Scientist: The starting design is a nanobody against large ribosomal subunit protein uL23 from Lactobacillus acidophilus.

The target sequence is: MDARDIILRPVITEKSTNLMDDKKYTFDVLLTATKTQVRNAVEEIFDVKVKSVNIMNVRGKDKRVGRYTGKTARRRKAIVALTDDSNDIKIFQENTEDNK

The nanobody starts as: EVQLVESGGGLVQPGGSLRLSCAASGRSFIYDALAWYRQAPGKGRELVAGITWLGSTKYADSVKGRFTISRDNAKNTLYLQMNSLRPEDTAVYYCAADEEPRHFLDDDPDGEYDYWGQGTLVTVSS

Predicted complex (target, then binder):
């Protein structure tokens, strides 16, 4: 399984953005991803050193399209903490004003 | 209002080329999985090509080597370069975006994609 297949997207929220100051980065990952798979993928893709990985499974949310309601699928999220001597993962933000 | 608007469709002869564009607005799509789907008359919708936020791509076997998907995050725009077009490529082409992908570039014709454009018609005919 390729490293880029495991990391589906970064999670950019006010909480996750605040965690970046502490060298913690939040991603949506495959529903089957293990901590080891996430660690290896993040280190390979971003050339960083991972200290720890915390995995969370998030239930689906209601989604409305016109007059009908459906649910989004379940999500698996990983909070990846980098070691103090690691490079930052900075490819998420080229400019602090862009995605808020 | 979040919108995806396709352009670049038209009538072209076999062997010709077209470049489709999908202009996205209302939010940034730089972290979304993006895809082109197409639907020929009387047939189901099928994945043509997809691209992840990290630039990984997937192509339908029928278009490999002829079509190239790309994205320009600065312009919030998705592209499909279509070369060596064939009559069987005739379809309405749809741009799609998945804000919360669960799988690597799903090829499900019903789509897990959150946003869809209205489509642009490509006709390949002599």

How does it sit on the target?

Colleague: The predictions don't settle on a placement, so there are no reliable contacts to describe. Every structure and outcome here comes from a model, and none has been checked by experiment. Residues are numbered sequentially along each chain, without an antibody numbering scheme. Each candidate is compared with the parent sequence, the best design so far.

Scientist: What does Ile30Arg, in the binder's CDR1, do?

Colleague: It ranks about level with the parent sequence, which stays in place. A branched hydrophobic side chain becomes long and positively charged, but neither version has a dependable position on the target.

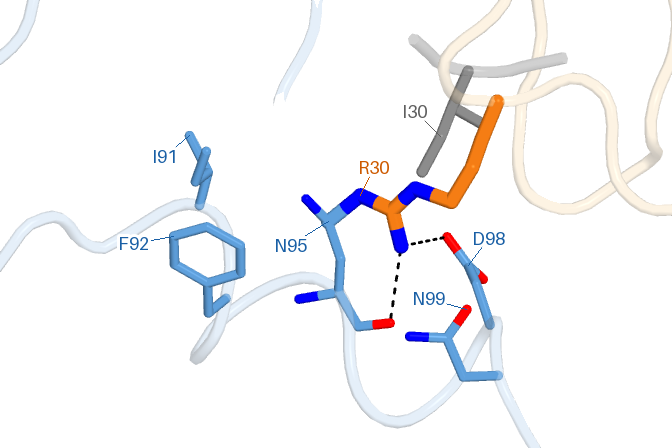
Ile30Arg, with the old side chain in gray, the new one in orange, and target residues including Ile91, Phe92 and Asn95 in blue. These views use one predicted model apiece and draw its polar contacts as dashes; the text counts only contacts that most of the models share.

Scientist: And Arg27Thr, in the same loop?

Colleague: The ranking is essentially unchanged, and the change isn't kept. Trading a positive charge for a small polar group leaves the placement just as uncertain.

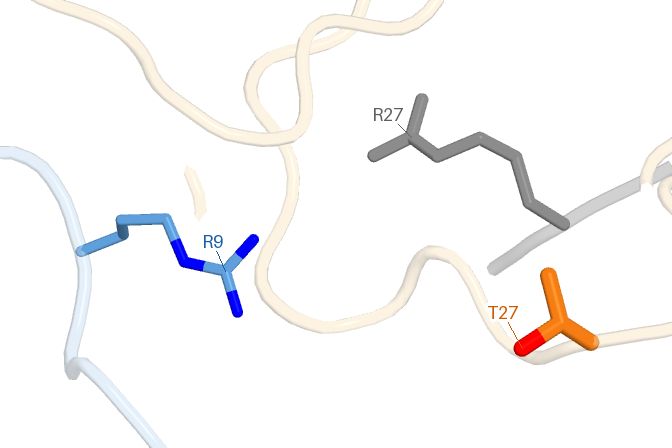
Arg27Thr, shown with target Arg9.

Scientist: How about Ser56Asp in CDR2?

Colleague: That scores below the parent sequence. It replaces a hydroxyl with a negative charge, but without a trustworthy pose I can't tie the loss to a contact.

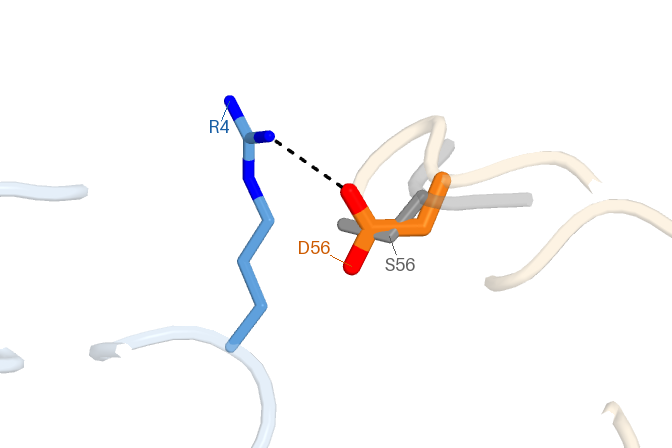
Ser56Asp, shown with target Arg4.

Scientist: What happens with Arg102Phe and Phe104Ile together in CDR3?

Colleague: The pair ranks lower. The loop loses a charge and becomes more hydrophobic, still with no clear docking site. Either change could be responsible.

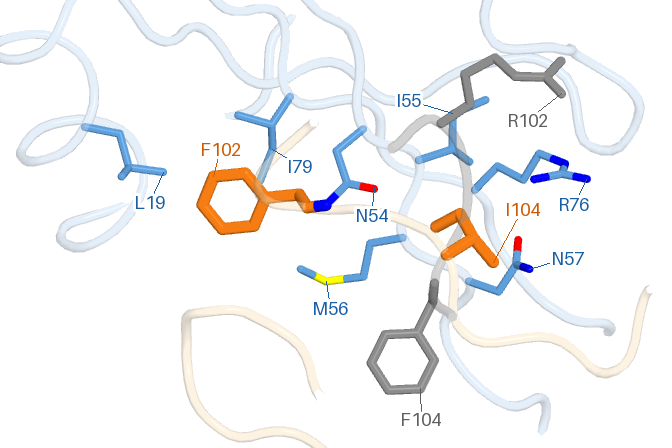
Arg102Phe and Phe104Ile, with the old binder overlaid on the new pose and target residues including Ile55, Met56 and Arg76.

Scientist: And Tyr31Met in CDR1 with Trp53Ala in CDR2?

Colleague: A predicted loss. Two aromatic rings disappear, which may remove useful packing surface, though neither design is placed well enough to show that.

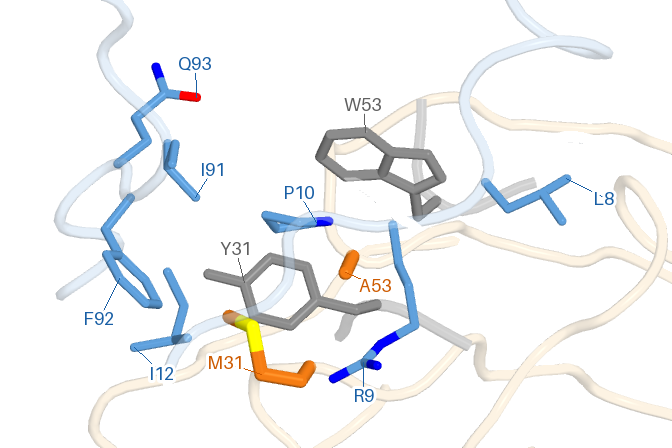
Tyr31Met and Trp53Ala, with target residues including Leu8, Pro10 and Ile91.

Scientist: What about Leu54Asp in CDR2?

Colleague: It scores below the parent sequence, which is still the starting design. A hydrophobic side chain becomes acidic, and there is no dependable interface to explain the result.

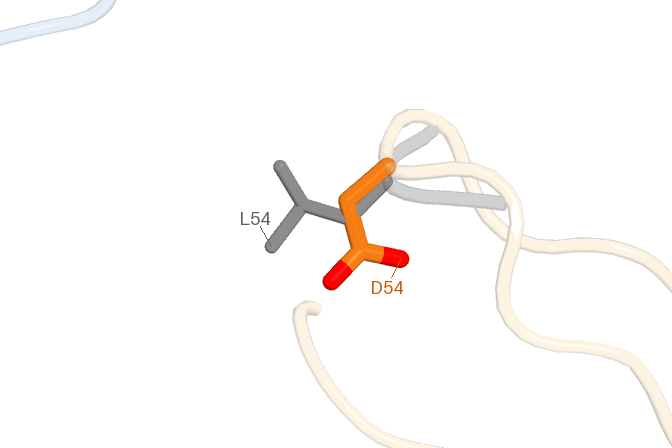
Leu54Asp, with the old binder overlaid on the new pose and no target residue near enough to draw.

Scientist: How does Asp32Phe in CDR1 fare?

Colleague: It ranks far higher and becomes the parent sequence. The nanobody now has a well-defined pose, yet its Phe32 makes no consistent contact with the target, so direct contacts don't explain the gain. Removing the charge or adding the ring may favor a loop shape that lets other residues engage.

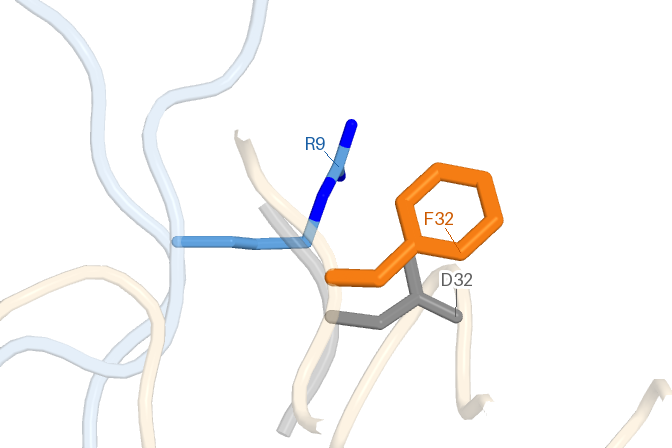
Asp32Phe, shown with target Arg9.

Scientist: With Phe32 carried forward, what does Arg102Ser in CDR3 do?

Colleague: It is predicted to bind far more weakly. In the parent sequence, binder Arg102 lies against target Ala73 and Arg75, despite the two arginines having like charges. With serine, the pose becomes uncertain. I'd infer that the long side chain's packing is worth more than any repulsion costs.

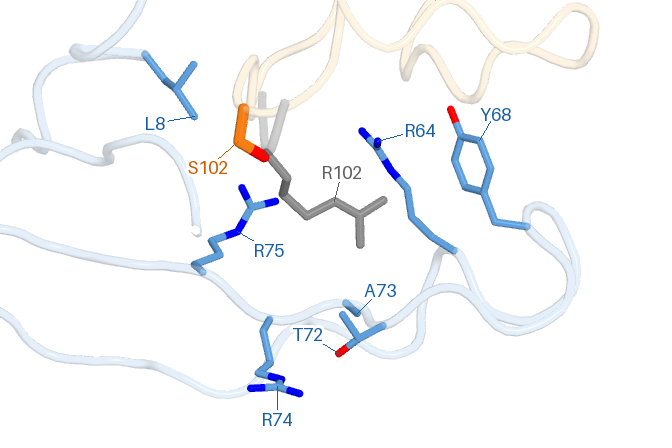
Arg102Ser overlaid on the earlier pose, with target residues including Ala73, Arg74 and Arg75.

Scientist: And Trp53Ser in CDR2 combined with Asp108Phe in CDR3?

Colleague: That candidate scores far below the parent sequence. Binder Trp53 hydrogen-bonds to the backbone of target Ile7 and Leu8, and nestles against target Leu8, Arg9, Pro10, Phe27, Phe46 and Ile91. Binder Asp108 has no regular partner on the target. After both changes there is no clear placement. Serine can't fill the space of a tryptophan, making it the likelier cause, but the pair doesn't isolate it.

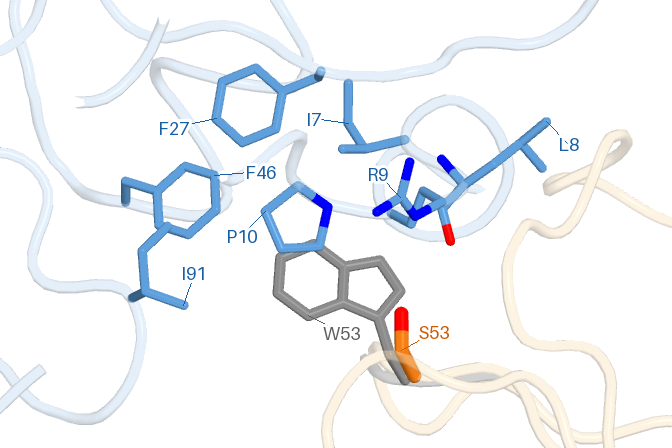
Trp53Ser overlaid on the earlier pose, with target residues including Leu8, Pro10, Phe27 and Phe46.

Scientist: What comes of Ile30Arg together with Arg102Tyr?

Colleague: A large predicted loss. Binder Ile30 has no persistent target contact to give up, whereas Arg102 has its packing against target Ala73 and Arg75. The variant no longer docks reliably. The serine result makes me suspect position 102, although both changes could contribute.

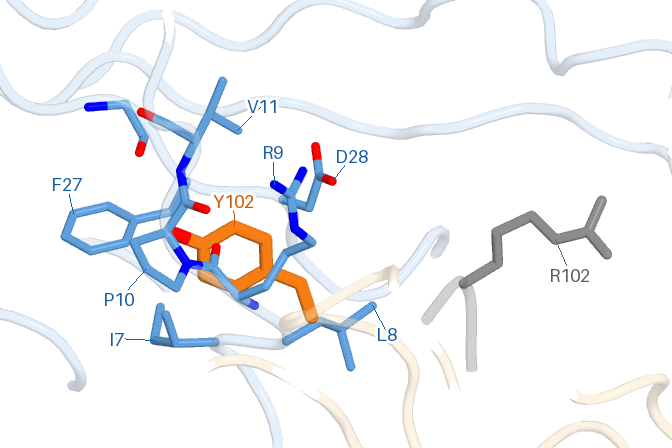
Arg102Tyr overlaid on the earlier pose, with target residues including Leu8, Arg9 and Asp28.

Scientist: How about Gly55Phe in CDR2?

Colleague: It scores above the parent sequence and is carried forward. Like the glycine, the phenylalanine only grazes target Arg4. The new contacts come from its neighbors in the binder: the Leu54 backbone hydrogen-bonds to that arginine, and Ser56 rests against it. Glycine is very flexible, so replacing it may steady the loop in a useful shape.

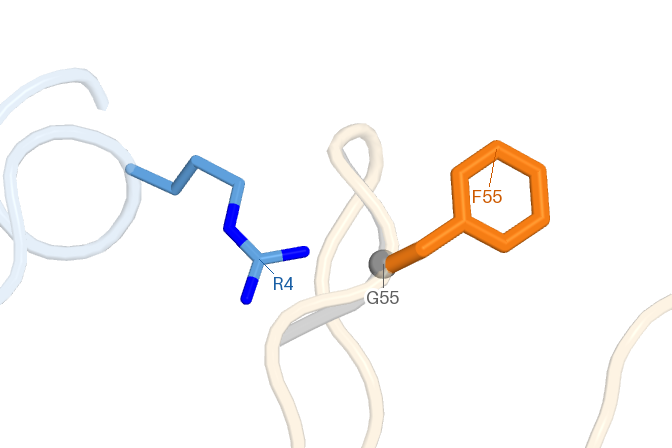
Gly55Phe, shown with target Arg4.

Scientist: On that background, what does Arg102Phe do alone?

Colleague: It ranks far lower. The arginine's contacts with target Ala73 and Arg75 give way to an unresolved pose. Phenylalanine is large and removes the like-charge pairing, so bulk and neutrality apparently aren't enough here.

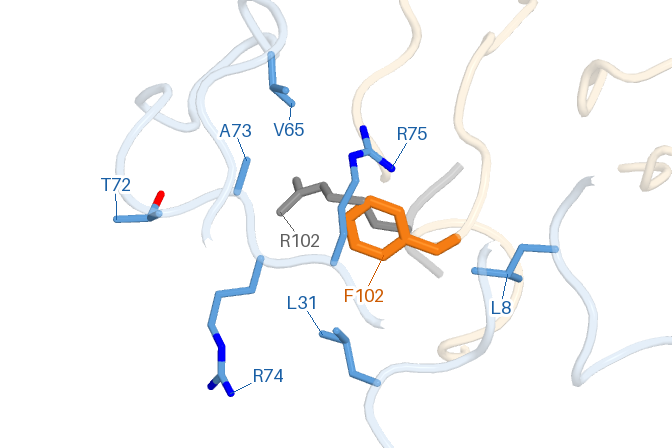
Arg102Phe overlaid on the earlier pose, with target residues including Thr72, Ala73 and Arg75.

Scientist: And Asp106Arg, further along CDR3?

Colleague: It scores about the same, so the parent sequence stays. Neither side chain engages the target consistently, which may be why even a charge reversal matters so little.

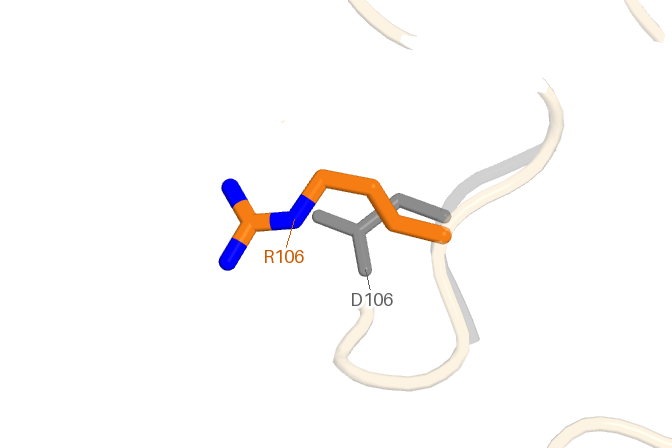
Asp106Arg, with no target residue near enough to draw.

Scientist: What about Arg102Tyr with Asp107Glu, both in CDR3?

Colleague: The pair is predicted to bind far more weakly. Binder Arg102 is no longer there to lean on target Ala73 and Arg75, and the placement becomes doubtful. Binder Asp107 has no stable target contact and glutamate keeps its charge, so suspicion again falls on position 102, without proof.

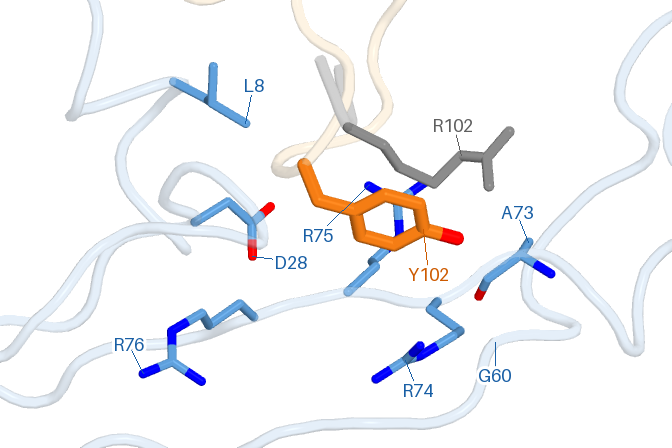
Arg102Tyr overlaid on the earlier pose, with target residues including Ala73, Arg75 and Arg76.

Scientist: And Arg102Leu with Asp114Glu, also in CDR3?

Colleague: That scores far below the parent sequence. Both original residues have partners: binder Arg102 meets target Ala73 and Arg75, and binder Asp114 forms a salt bridge with target Lys63. The variant has no settled pose. Leucine lacks arginine's reach, while glutamate's extra carbon could misalign the salt bridge, and I can't separate those effects.

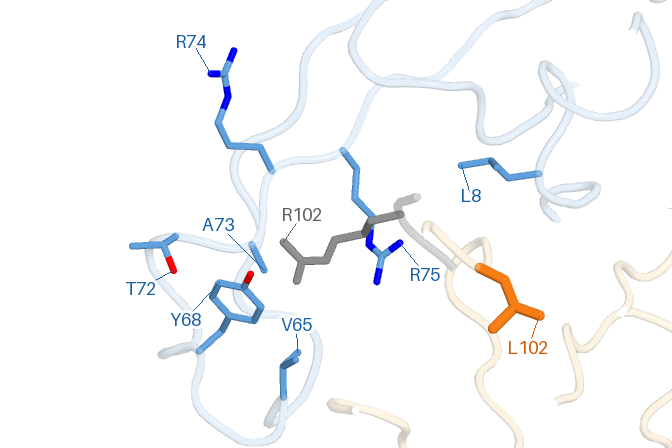
Arg102Leu overlaid on the earlier pose, with target residues including Tyr68, Ala73 and Arg75.

Scientist: What does Tyr31Glu in CDR1 do?

Colleague: It brings a large predicted loss. The tyrosine sits against target Pro10 and Ile91 and hydrogen-bonds to the latter's backbone. With glutamate, the binder can't be placed with confidence. A carboxylate is probably a poor substitute for an aromatic ring on that nonpolar patch.

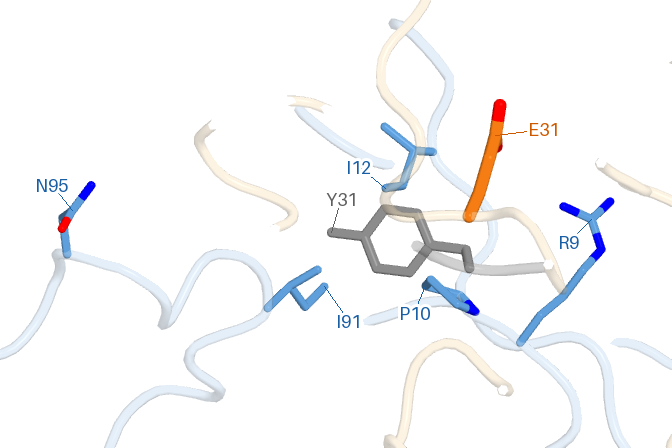
Tyr31Glu, with target residues including Pro10, Ile12 and Ile91.

Scientist: How does Ile30Arg in CDR1 fare alongside Phe104Leu in CDR3?

Colleague: The pair is predicted to bind more tightly, and both changes are kept. Binder Ile30 only brushes target Glu94, whereas Arg30 hydrogen-bonds to target Asn95. Binder Leu104 keeps the phenylalanine's contact with target Asp5 and adds one with target Leu30.

The pose also shifts. The backbone of binder Phe55 gains a hydrogen bond to target Arg4, and binder Glu100 gains a salt bridge with target Arg9 and packing against target Arg75. In exchange, binder Tyr31 loses its hydrogen bond to the target's Ile91 backbone, and the backbone of binder Glu99 loses its bond to target Arg9.

Arginine's polar tip plausibly suits an asparagine, just as leucine suits another leucine, but neither change can take the credit alone. The earlier level result for Ile30Arg comes from a different parent sequence, so it doesn't settle the matter.

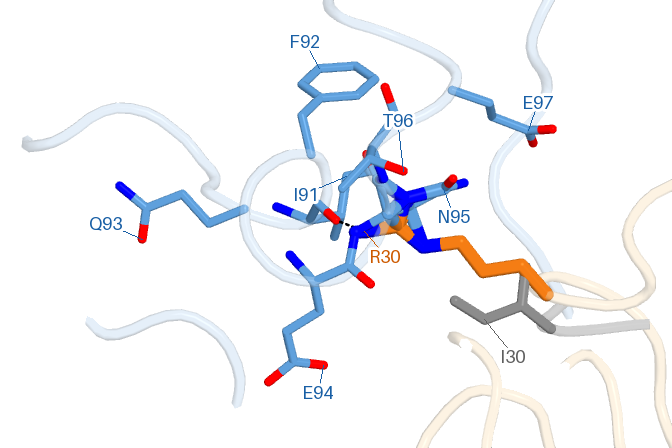
Ile30Arg, with target residues including Glu94, Asn95 and Thr96.

Scientist: And Trp53Leu in CDR2?

Colleague: It ranks far lower. The tryptophan touches target Ile7, Leu8, Arg9, Pro10, Phe27 and Phe46, and hydrogen-bonds to the backbone of the first two. With leucine, no reliable pose remains. Hydrophobicity alone seems insufficient, since leucine has neither the broad ring nor its hydrogen-bond donor.

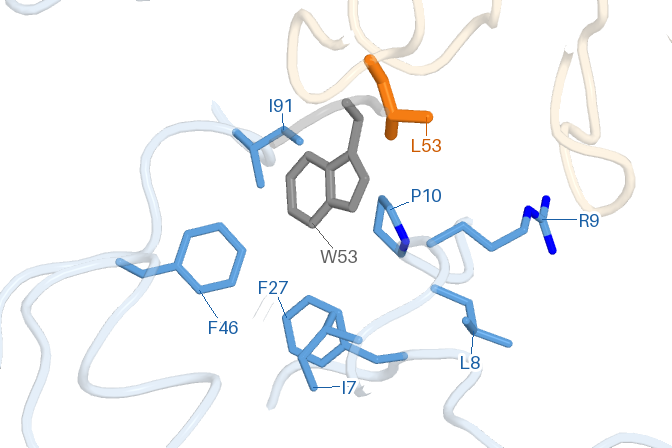
Trp53Leu, with target residues including Ile7, Leu8, Phe27 and Phe46.

Scientist: Which design ranks highest overall?

Colleague: The one carrying Ile30Arg, Asp32Phe, Gly55Phe and Phe104Leu. It scores far above the starting design, and its interface is predicted with confidence.

Its sequence is: EVQLVESGGGLVQPGGSLRLSCAASGRSFRYFALAWYRQAPGKGRELVAGITWLFSTKYADSVKGRFTISRDNAKNTLYLQMNSLRPEDTAVYYCAADEEPRHLLDDDPDGEYDYWGQGTLVTVSS

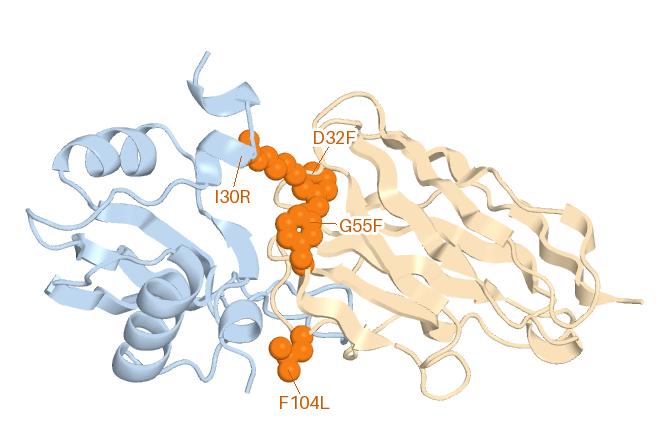
The whole final complex, with the target in pale blue, the binder in pale orange, and side chains that differ from the start as orange spheres.

Scientist: So what does this target want from a binder?

Colleague: The predictions favor aromatic side chains around target Pro10. Binder Trp53 combines broad packing with hydrogen bonding to the target backbone, while binder Tyr31 covers target Pro10 and Ile12 and hydrogen-bonds to target Asn95. The binder's hydrophobic Leu54 meets target Ile45 and Phe46, its CDR2 backbone holds target Arg4, and its small polar Ser56 hydrogen-bonds to target Asp5.

In CDR3, the modelled interface uses acidic Glu100 to pair with target Arg9 and Arg75, Pro101 against target Leu8, and the long Arg102 against target Ala73 and Arg75. Arginine at binder position 30 and leucine at 104 are favored as a pair. Phenylalanine is favored at 32 and 55, apparently for indirect reasons.

The predictions argue against shrinking binder Trp53 or putting an acid at 31. Acids at 54 and 56 also rank lower, at least in the starting design. They also favor leaving binder Arg102 alone despite its positive neighbor on the target, because every candidate that replaces it, singly or with another change, is a predicted loss.